# Designing a nanobody against an SCP2 sterol-binding domain protein

How does a binder grip a surface made mostly of acids and amides? Such groups are already well satisfied by water, and burying them carries a cost unless new partners replace it. This site, on an SCP2 sterol-binding domain-containing protein from Haloarculaceae, spreads them across helices, strands and loops, with only a few nonpolar side chains among them.

Target sequence: MAIDIVNEREAWINEWMNKVNTESDYHETGQGWGEGFNGDFVFEVEVDDEYQEAKQYTDDDIENGIAFFAEVSDGEVHDATPIDVDDIAEYDYGFNYHGTYSNWKELIKQNIGPIDGLMSGQFEIEGDMQKILQWSDGASSLANASGMVETSFPEEEA

Starting nanobody (VHH): QVQLQESGGGLVQSGGSLRLSCAASRNISILRAMGWYRQAPGNQRELVASIYSNGVTIYVDSVKGRFTISRDIAENTVYLQMNSLNPEDTAVYYCKGVERIGGLHYSYWGKGTQVTVSS

In silico complex, binder last:
Amino acid sequence: MAIDIVNEREAWINEWMNKVNTESDYHETGQGWGEGFNGDFVFEVEVDDEYQEAKQYTDDDIENGIAFFAEVSDGEVHDATPIDVDDIAEYDYGFNYHGTYSNWKELIKQNIGPIDGLMSGQFEIEGDMQKILQWSDGASSLANASGMVETSFPEEEA
Amino acid sequence: QVQLQESGGGLVQSGGSLRLSCAASRNISILRAMGWYRQAPGNQRELVASIYSNGVTIYVDSVKGRFTISRDIAENTVYLQMNSLNPEDTAVYYCKGVERIGGLHYSYWGKGTQVTVSS
Repeated sequence: MAIDIVNEREAWINEWMNKVNTESDYHETGQGWGEGFNGDFVFEVEVDDEYQEAKQYTDDDIENGIAFFAEVSDGEVHDATPIDVDDIAEYDYGFNYHGTYSNWKELIKQNIGPIDGLMSGQFEIEGDMQKILQWSDGASSLANASGMVETSFPEEEA
Repeated sequence: QVQLQESGGGLVQSGGSLRLSCAASRNISILRAMGWYRQAPGNQRELVASIYSNGVTIYVDSVKGRFTISRDIAENTVYLQMNSLNPEDTAVYYCKGVERIGGLHYSYWGKGTQVTVSS
């Protein structure tokens, strides 16, 4: 069944982890990621007009957006969990990949790639960009896995 | 450092069952993930199933519905129950554990246990 990334965040990120580890090619494209450096990600979904429509189906804890913390190394996701955007600084991440909800929808729908999103400015990265570019196929595999999750967008249902 | 030791492999006829065990030298609650991988002759090692610190389990499609991964934290052991085995499941099965220390991930591997499924 389709999973609402805003209102069913834990189910969504767990299914993403499942797709990365069992159906994607990340086991090949992510080899070596995180060796000698912190390869863990925050994925941060920032507020925009479409987010305001989407969040009306959730509680107050997501007023400022949503985020996920994922432990990622050597072709595998080892843990993934939703986190409060106000708590991001408490997590020991090496990278924060962030953009607006509308841009995240385009990435999940596979209309933009994660590197193209950085080059266009639709997404921004905190962390070592050289590592991202060196593992650009790995970044694409992680993003492609998000497209493998059957995702519902309730603000699009009229 | 975590040492992992597999047991429970052997020879079984098609349609049969085996239960693999992976005993850890330290409390498995410190591991972010534990899992089973397998390697058939001439092939690369591949994921079979994983269990994560939050209890979530995942399986590759070829084993879904036939294999079950579980853990016993009190016994520091992870299990793989393998049902409805077929010859394509023949492989050396390896246990893997992953620990996070200081923002880095360290993998530990067992030495493997042979599973042979005869037709």

All structures and binding outcomes here are computer predictions, not measurements. Numbering is sequential along each chain and follows no antibody scheme. Each round swaps binder residues in the running best and is compared with it.

## Round 1: N54M

N54M ranks lower. In CDR2, Asn54 grazes the target's Asn14, Asp79 and Ala80, while methionine only brushes Asp79. A nonpolar chain probably has little to offer this polar patch.

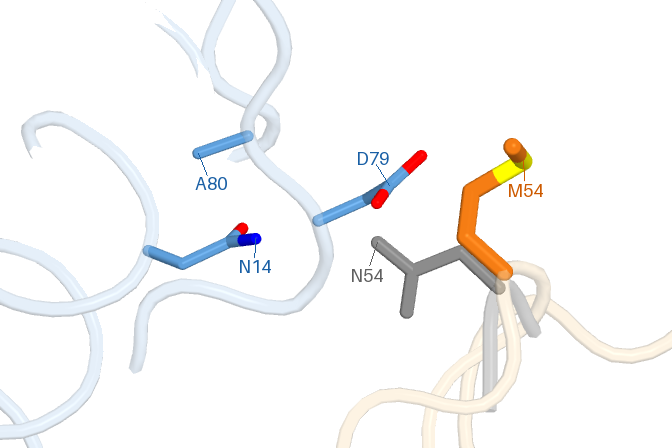
N54M near target Asn14, Asp79 and Ala80, with the old side chain gray, the new one orange and target residues blue. Only one of the repeated predictions is pictured each time, with dashes for its possible hydrogen bonds; the text follows the consensus of the predictions, so the two can differ.

## Round 2: Y52V

Y52V leaves predicted binding about the same and is not kept. In CDR2, Tyr52 lies against target Met17 and His78 and hydrogen-bonds to Asn21. Valine retains only Met17, but binder Ser53 gains a hydrogen bond to target Asp79, perhaps compensating.

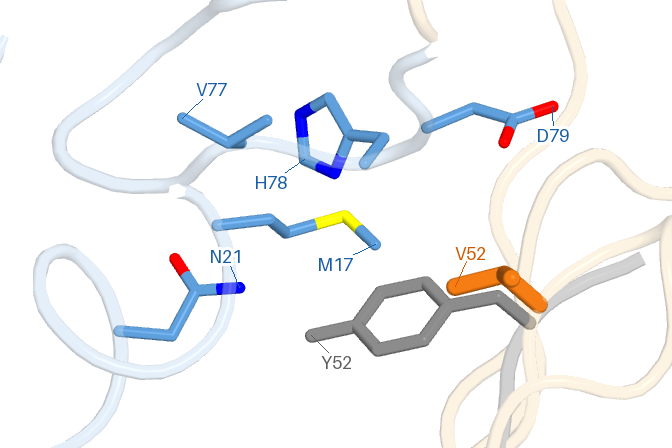
Y52V with target Met17, Asn21, His78 and Asp79.

## Round 3: Y52F

Y52F is predicted to impair binding. The ring still meets target Met17 and His78, but the bond to Asn21 disappears with the hydroxyl. Valine lacks that bond too, so its loss alone is an incomplete explanation.

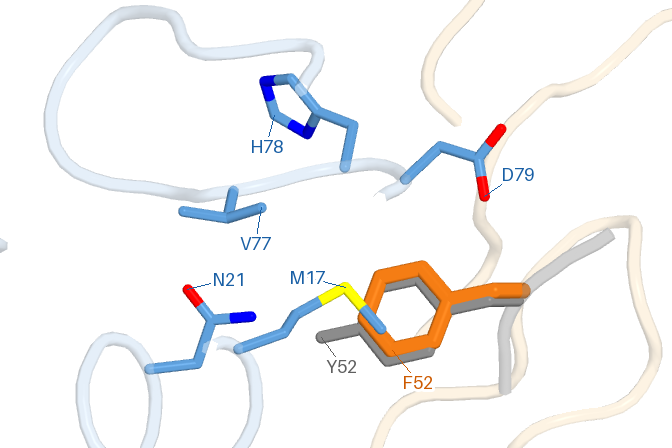
Y52F with target Met17, Asn21 and His78.

## Round 4: Y52L/V98T

Y52L/V98T gives a predicted loss. Leu52 gives up tyrosine's firm contacts, while Thr98 in CDR3 rests on target His78 as valine did. Binder Leu47, Ile58 and Val60 also lose packing against the target's helix, which may matter, though neither swap is isolated.

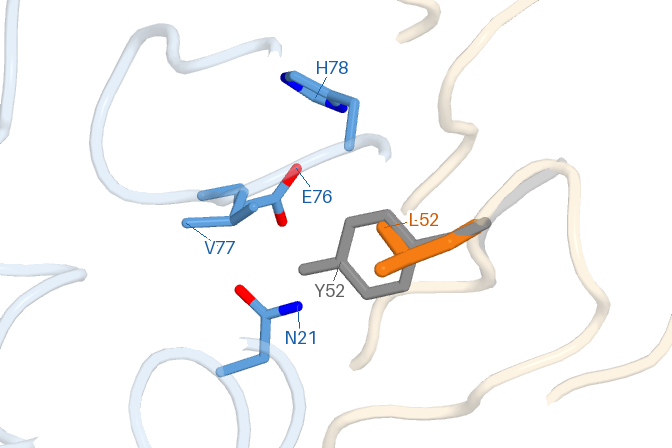
Y52L with target Asn21, Glu76, Val77 and His78, the old binder overlaid on the new pose.

## Round 5: I58Q

With I58Q, predicted affinity increases, and this becomes the running best. Ile58 in CDR2 presses on target Asn18, Asn21 and Thr22, whereas glutamine packs only against Asn18. Reduced packing does not explain a gain, but an amide may suit these polar neighbours better than a hydrocarbon.

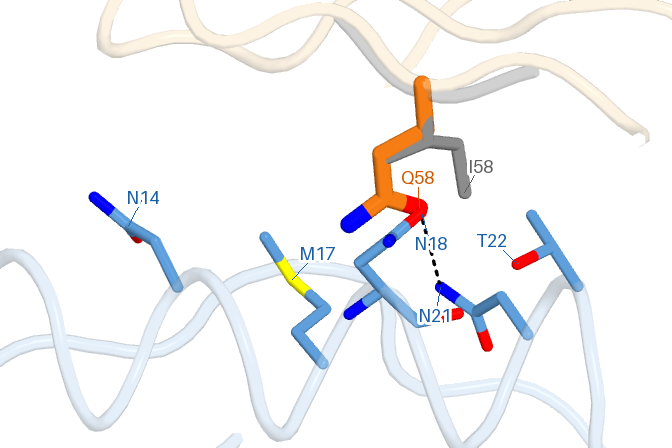
I58Q with target Asn18, Asn21 and Thr22.

## Round 6: V56L

V56L ranks higher and is carried forward. Val56 in CDR2 scarcely reaches target Asn14, but the longer leucine settles against it. Binder Tyr52 also gains a hydrogen bond to target Glu76. The extra reach plausibly tightens the fit.

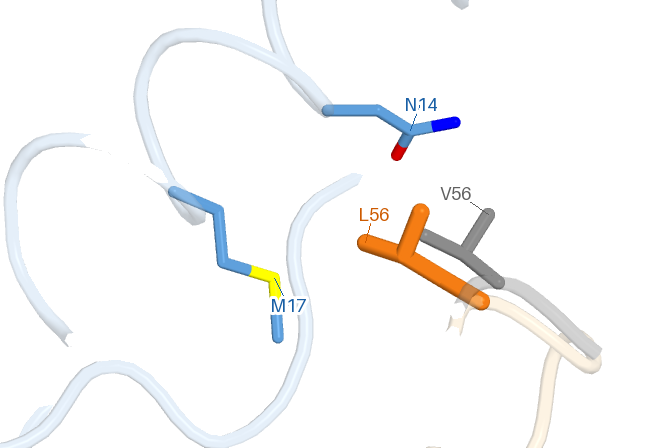
V56L with target Asn14 and Met17.

## Round 7: S53D/L56K/R100K

Predicted binding is weaker with S53D/L56K/R100K. In CDR3, Arg100 forms salt bridges with target Asp40, Glu71 and Asp92 and hydrogen-bonds to the Asp92 backbone. Lysine keeps the first two bridges but loses Asp92. Lys56 loosens the packing on target Asn14, and Asp53 loses serine's faint touch on Asp79. Any of the three could contribute.

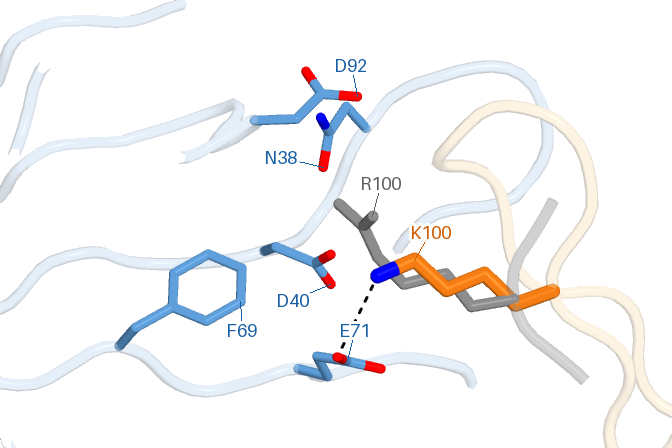
R100K with target Asp40, Glu71 and Asp92.

## Round 8: L56I/R100S

L56I/R100S ranks far lower. The complex cannot be modelled reliably, so the new contacts are unknown. Serine lacks the charge and length to replace arginine's salt bridges, a likely cause, although isoleucine may also disturb the fit against target Asn14.

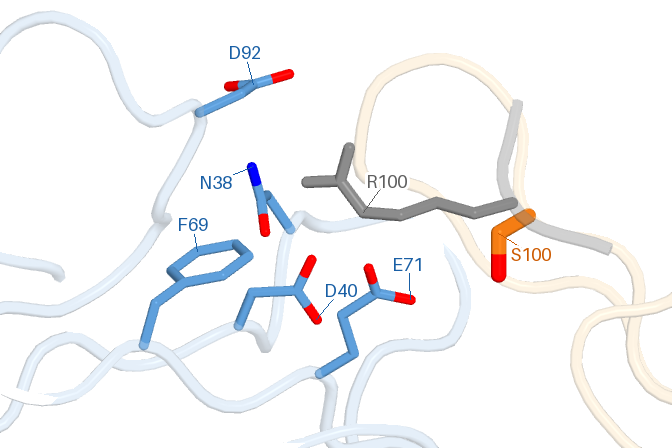
R100S with target Asp40, Glu71 and Asp92.

## Round 9: Y59R/K96G/L104Y

Y59R/K96G/L104Y brings a large predicted loss, with no dependable binding arrangement. Previously, Tyr59 in CDR2 skimmed target Thr22, while in CDR3 Lys96 paired with target Glu76 and Leu104 lay on Gly36 and Phe37. Glycine cannot keep the salt bridge, but the three effects cannot be separated.

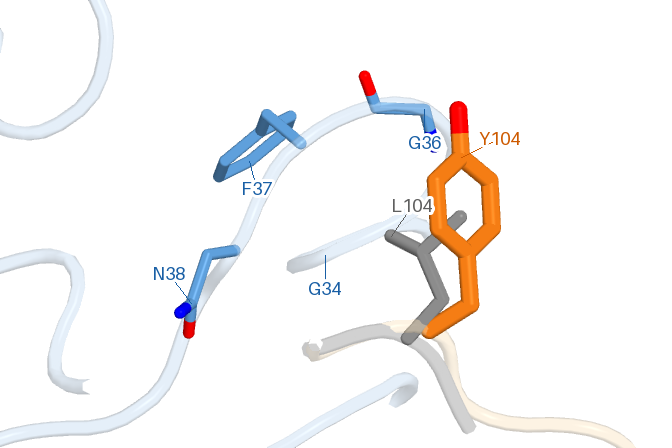
L104Y with target Gly36 and Phe37, the variant overlaid on the earlier design's pose.

## Round 10: R100L

Predicted affinity decreases sharply with R100L. Leucine makes no stable contact where arginine engaged target Asp40, Glu71 and Asp92. New salt bridges elsewhere, from binder Arg32 to target Asp79 and binder Lys96 to target Asp74, do not make up the deficit. This single swap suggests that the acidic cluster needs a positive partner.

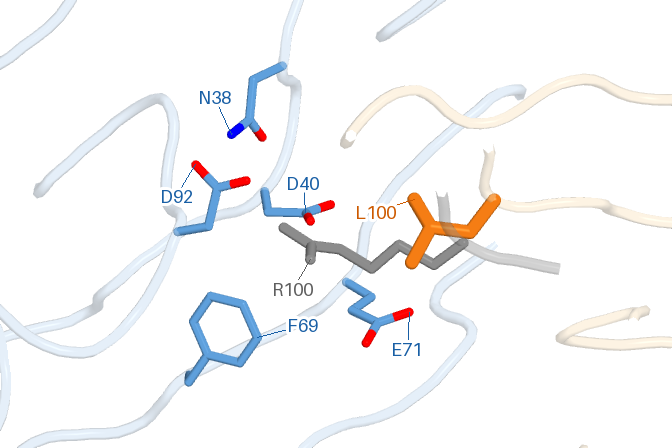
R100L with target Asp40, Glu71 and Asp92.

## Round 11: G102R

G102R makes no appreciable difference to predicted binding and is set aside. Glycine and arginine at this CDR3 position both merely graze target Asp92. The added charge finds no salt bridge, suggesting that placement matters as much as sign.

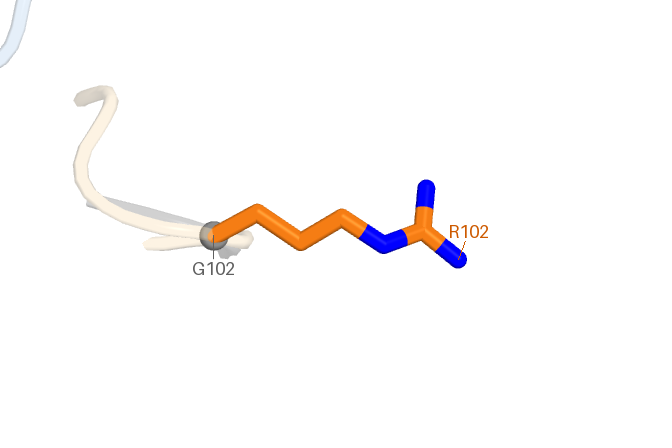
G102R, with no target residue close enough to be drawn.

## Round 12: Y52V/N54R

Y52V/N54R is predicted to improve binding and becomes the running best. Val52 keeps target Met17 but surrenders tyrosine's contacts with His78, Asn21 and Glu76. Where Asn54 made only glancing contacts, arginine forms a salt bridge with target Asp79 and hydrogen bonds to Asn14 and the Ala80 backbone. Y52V alone was neutral in an earlier background, which points toward Arg54, although the swaps may cooperate.

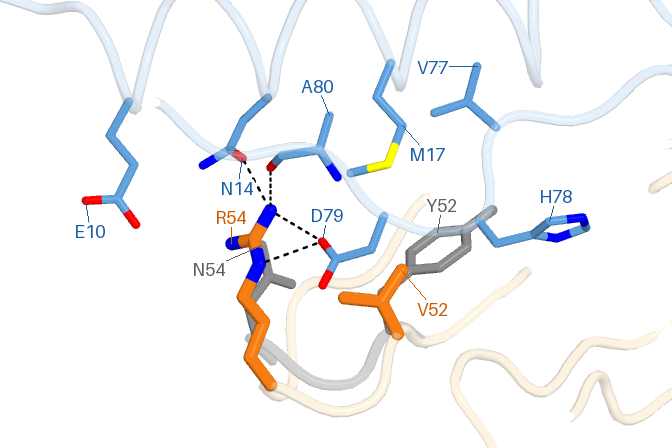
Y52V/N54R with target Asn14, Met17, His78, Asp79 and Ala80.

## Round 13: R100F

R100F ranks much lower, and its placement on the target is uncertain. In the running best, Arg100 bridges target Asp40 and Asp92 and lies along Glu71. Phenylalanine supplies bulk without charge or hydrogen-bond donors, so size alone appears insufficient.

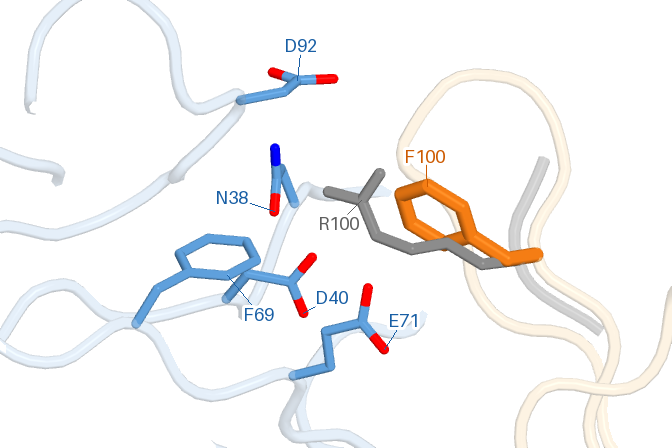
R100F with target Asp40, Glu71 and Asp92.

## Round 14: V52A/Y59R/G103A

Predicted binding is far weaker with V52A/Y59R/G103A. Ala52 leaves target Met17 for Asp79, and Arg59, like tyrosine, only skims Asn18 and Thr22. In CDR3, Gly103 lay lightly along the target's Phe37–Asp40 loop and Asp92. Alanine presses on Asn38 instead, and binder Arg100 loses its packing on target Glu71. Loop crowding or the lost Met17 contact could be responsible.

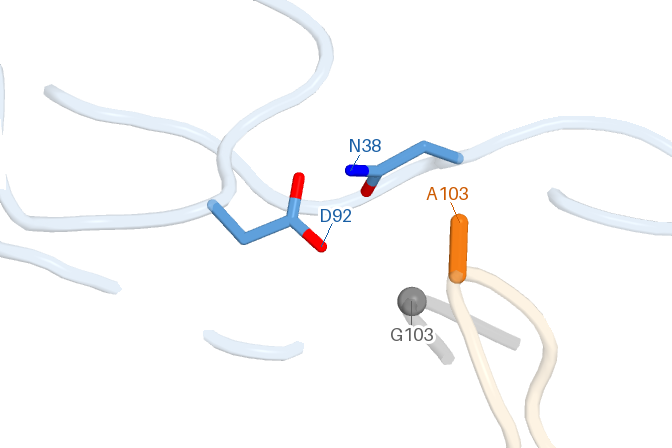
G103A with target Asn38 and Asp92.

## Round 15: K96Y/V98N/R100T

K96Y/V98N/R100T produces a steep predicted loss and no trustworthy model of the complex. It removes the CDR3 charges that paired with target Glu76, Asp40 and Asp92, along with the valine resting on His78. Losing Arg100 might suffice, so little can be concluded about the other positions.

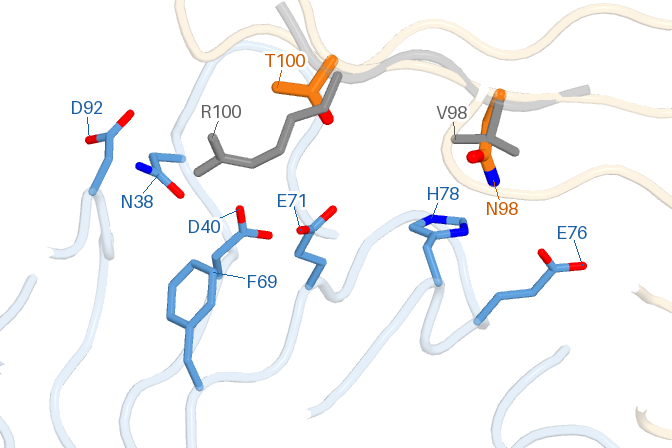
R100T and V98N with target Asp40, Glu71, His78 and Asp92, the variant overlaid on the earlier design's pose.

## Round 16: R100A/G102L

R100A/G102L is predicted to impair binding severely. Ala100 holds no lasting contact with the target's acids, and Leu102, like glycine, just brushes target Asp92. The missing arginine is the likelier cause, given the single swaps at that position.

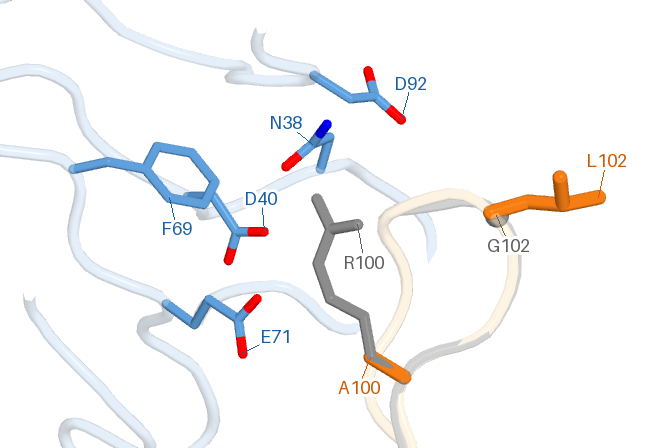
R100A/G102L with target Asp40, Glu71 and Asp92.

## Round 17: L31F/A33T/S107A

L31F/A33T/S107A yields a predicted gain and is kept. In CDR1, Ala33 hardly reaches target His78, whereas the larger threonine packs against it. Binder positions 31 in CDR1 and 107 in CDR3 have no steady target contact before or after. Thr33 offers the visible explanation, but the others could help by shaping the loops.

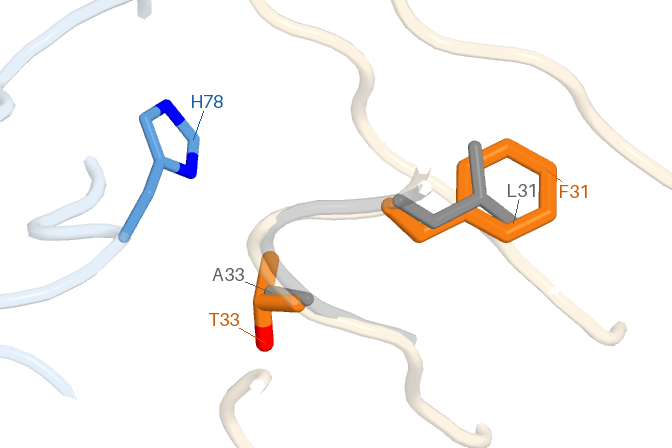
A33T and L31F with target His78.

## The final design

The best design overall carries L31F/A33T/Y52V/N54R/V56L/I58Q/S107A. It ranks far higher than the start, and its interface is predicted with confidence.

Final sequence: QVQLQESGGGLVQSGGSLRLSCAASRNISIFRTMGWYRQAPGNQRELVASIVSRGLTQYVDSVKGRFTISRDIAENTVYLQMNSLNPEDTAVYYCKGVERIGGLHYAYWGKGTQVTVSS

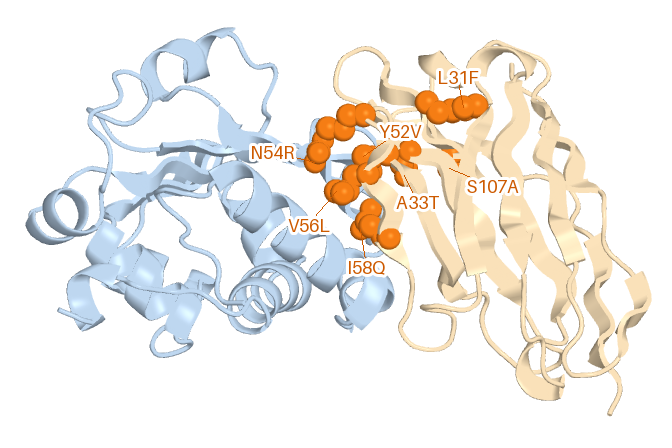
The whole final complex, with the target pale blue, the binder pale orange and side chains that differ from the start as orange spheres.

## What this target wants from a binder

The predictions favor positive side chains placed where they reach the target's acids. The clearest case is binder Arg100, bridging Asp40 and Asp92 and lying along Glu71. Every variant replacing it ranks lower, and far lower when the replacement is uncharged. In the final model, binder Arg54 also pairs with target Glu10 and Asp79, Arg32 with Glu71 and Asp79, and Lys96 with Glu76.

Around these charges, the predictions favor modest side chains that fit closely: binder Val52 on target Met17, Leu56 on Asn14, and Thr33 and Val98 on His78. The polar helix face suits an amide at binder position 58, where glutamine hydrogen-bonds to target Asn21 in the final model. Binder Leu104 covers target Gly36 and Phe37, while His105 and framework Tyr37 hydrogen-bond to target Glu71 and Glu76, respectively, though none of these three is tested alone.

The predictions argue against replacing Arg100, or putting methionine at binder position 54 or phenylalanine at 52. Changing Lys96 or enlarging Gly103 deserves caution, on evidence from combined swaps only. Extra positive charge with no partner in reach, as at binder position 102, brings no predicted benefit.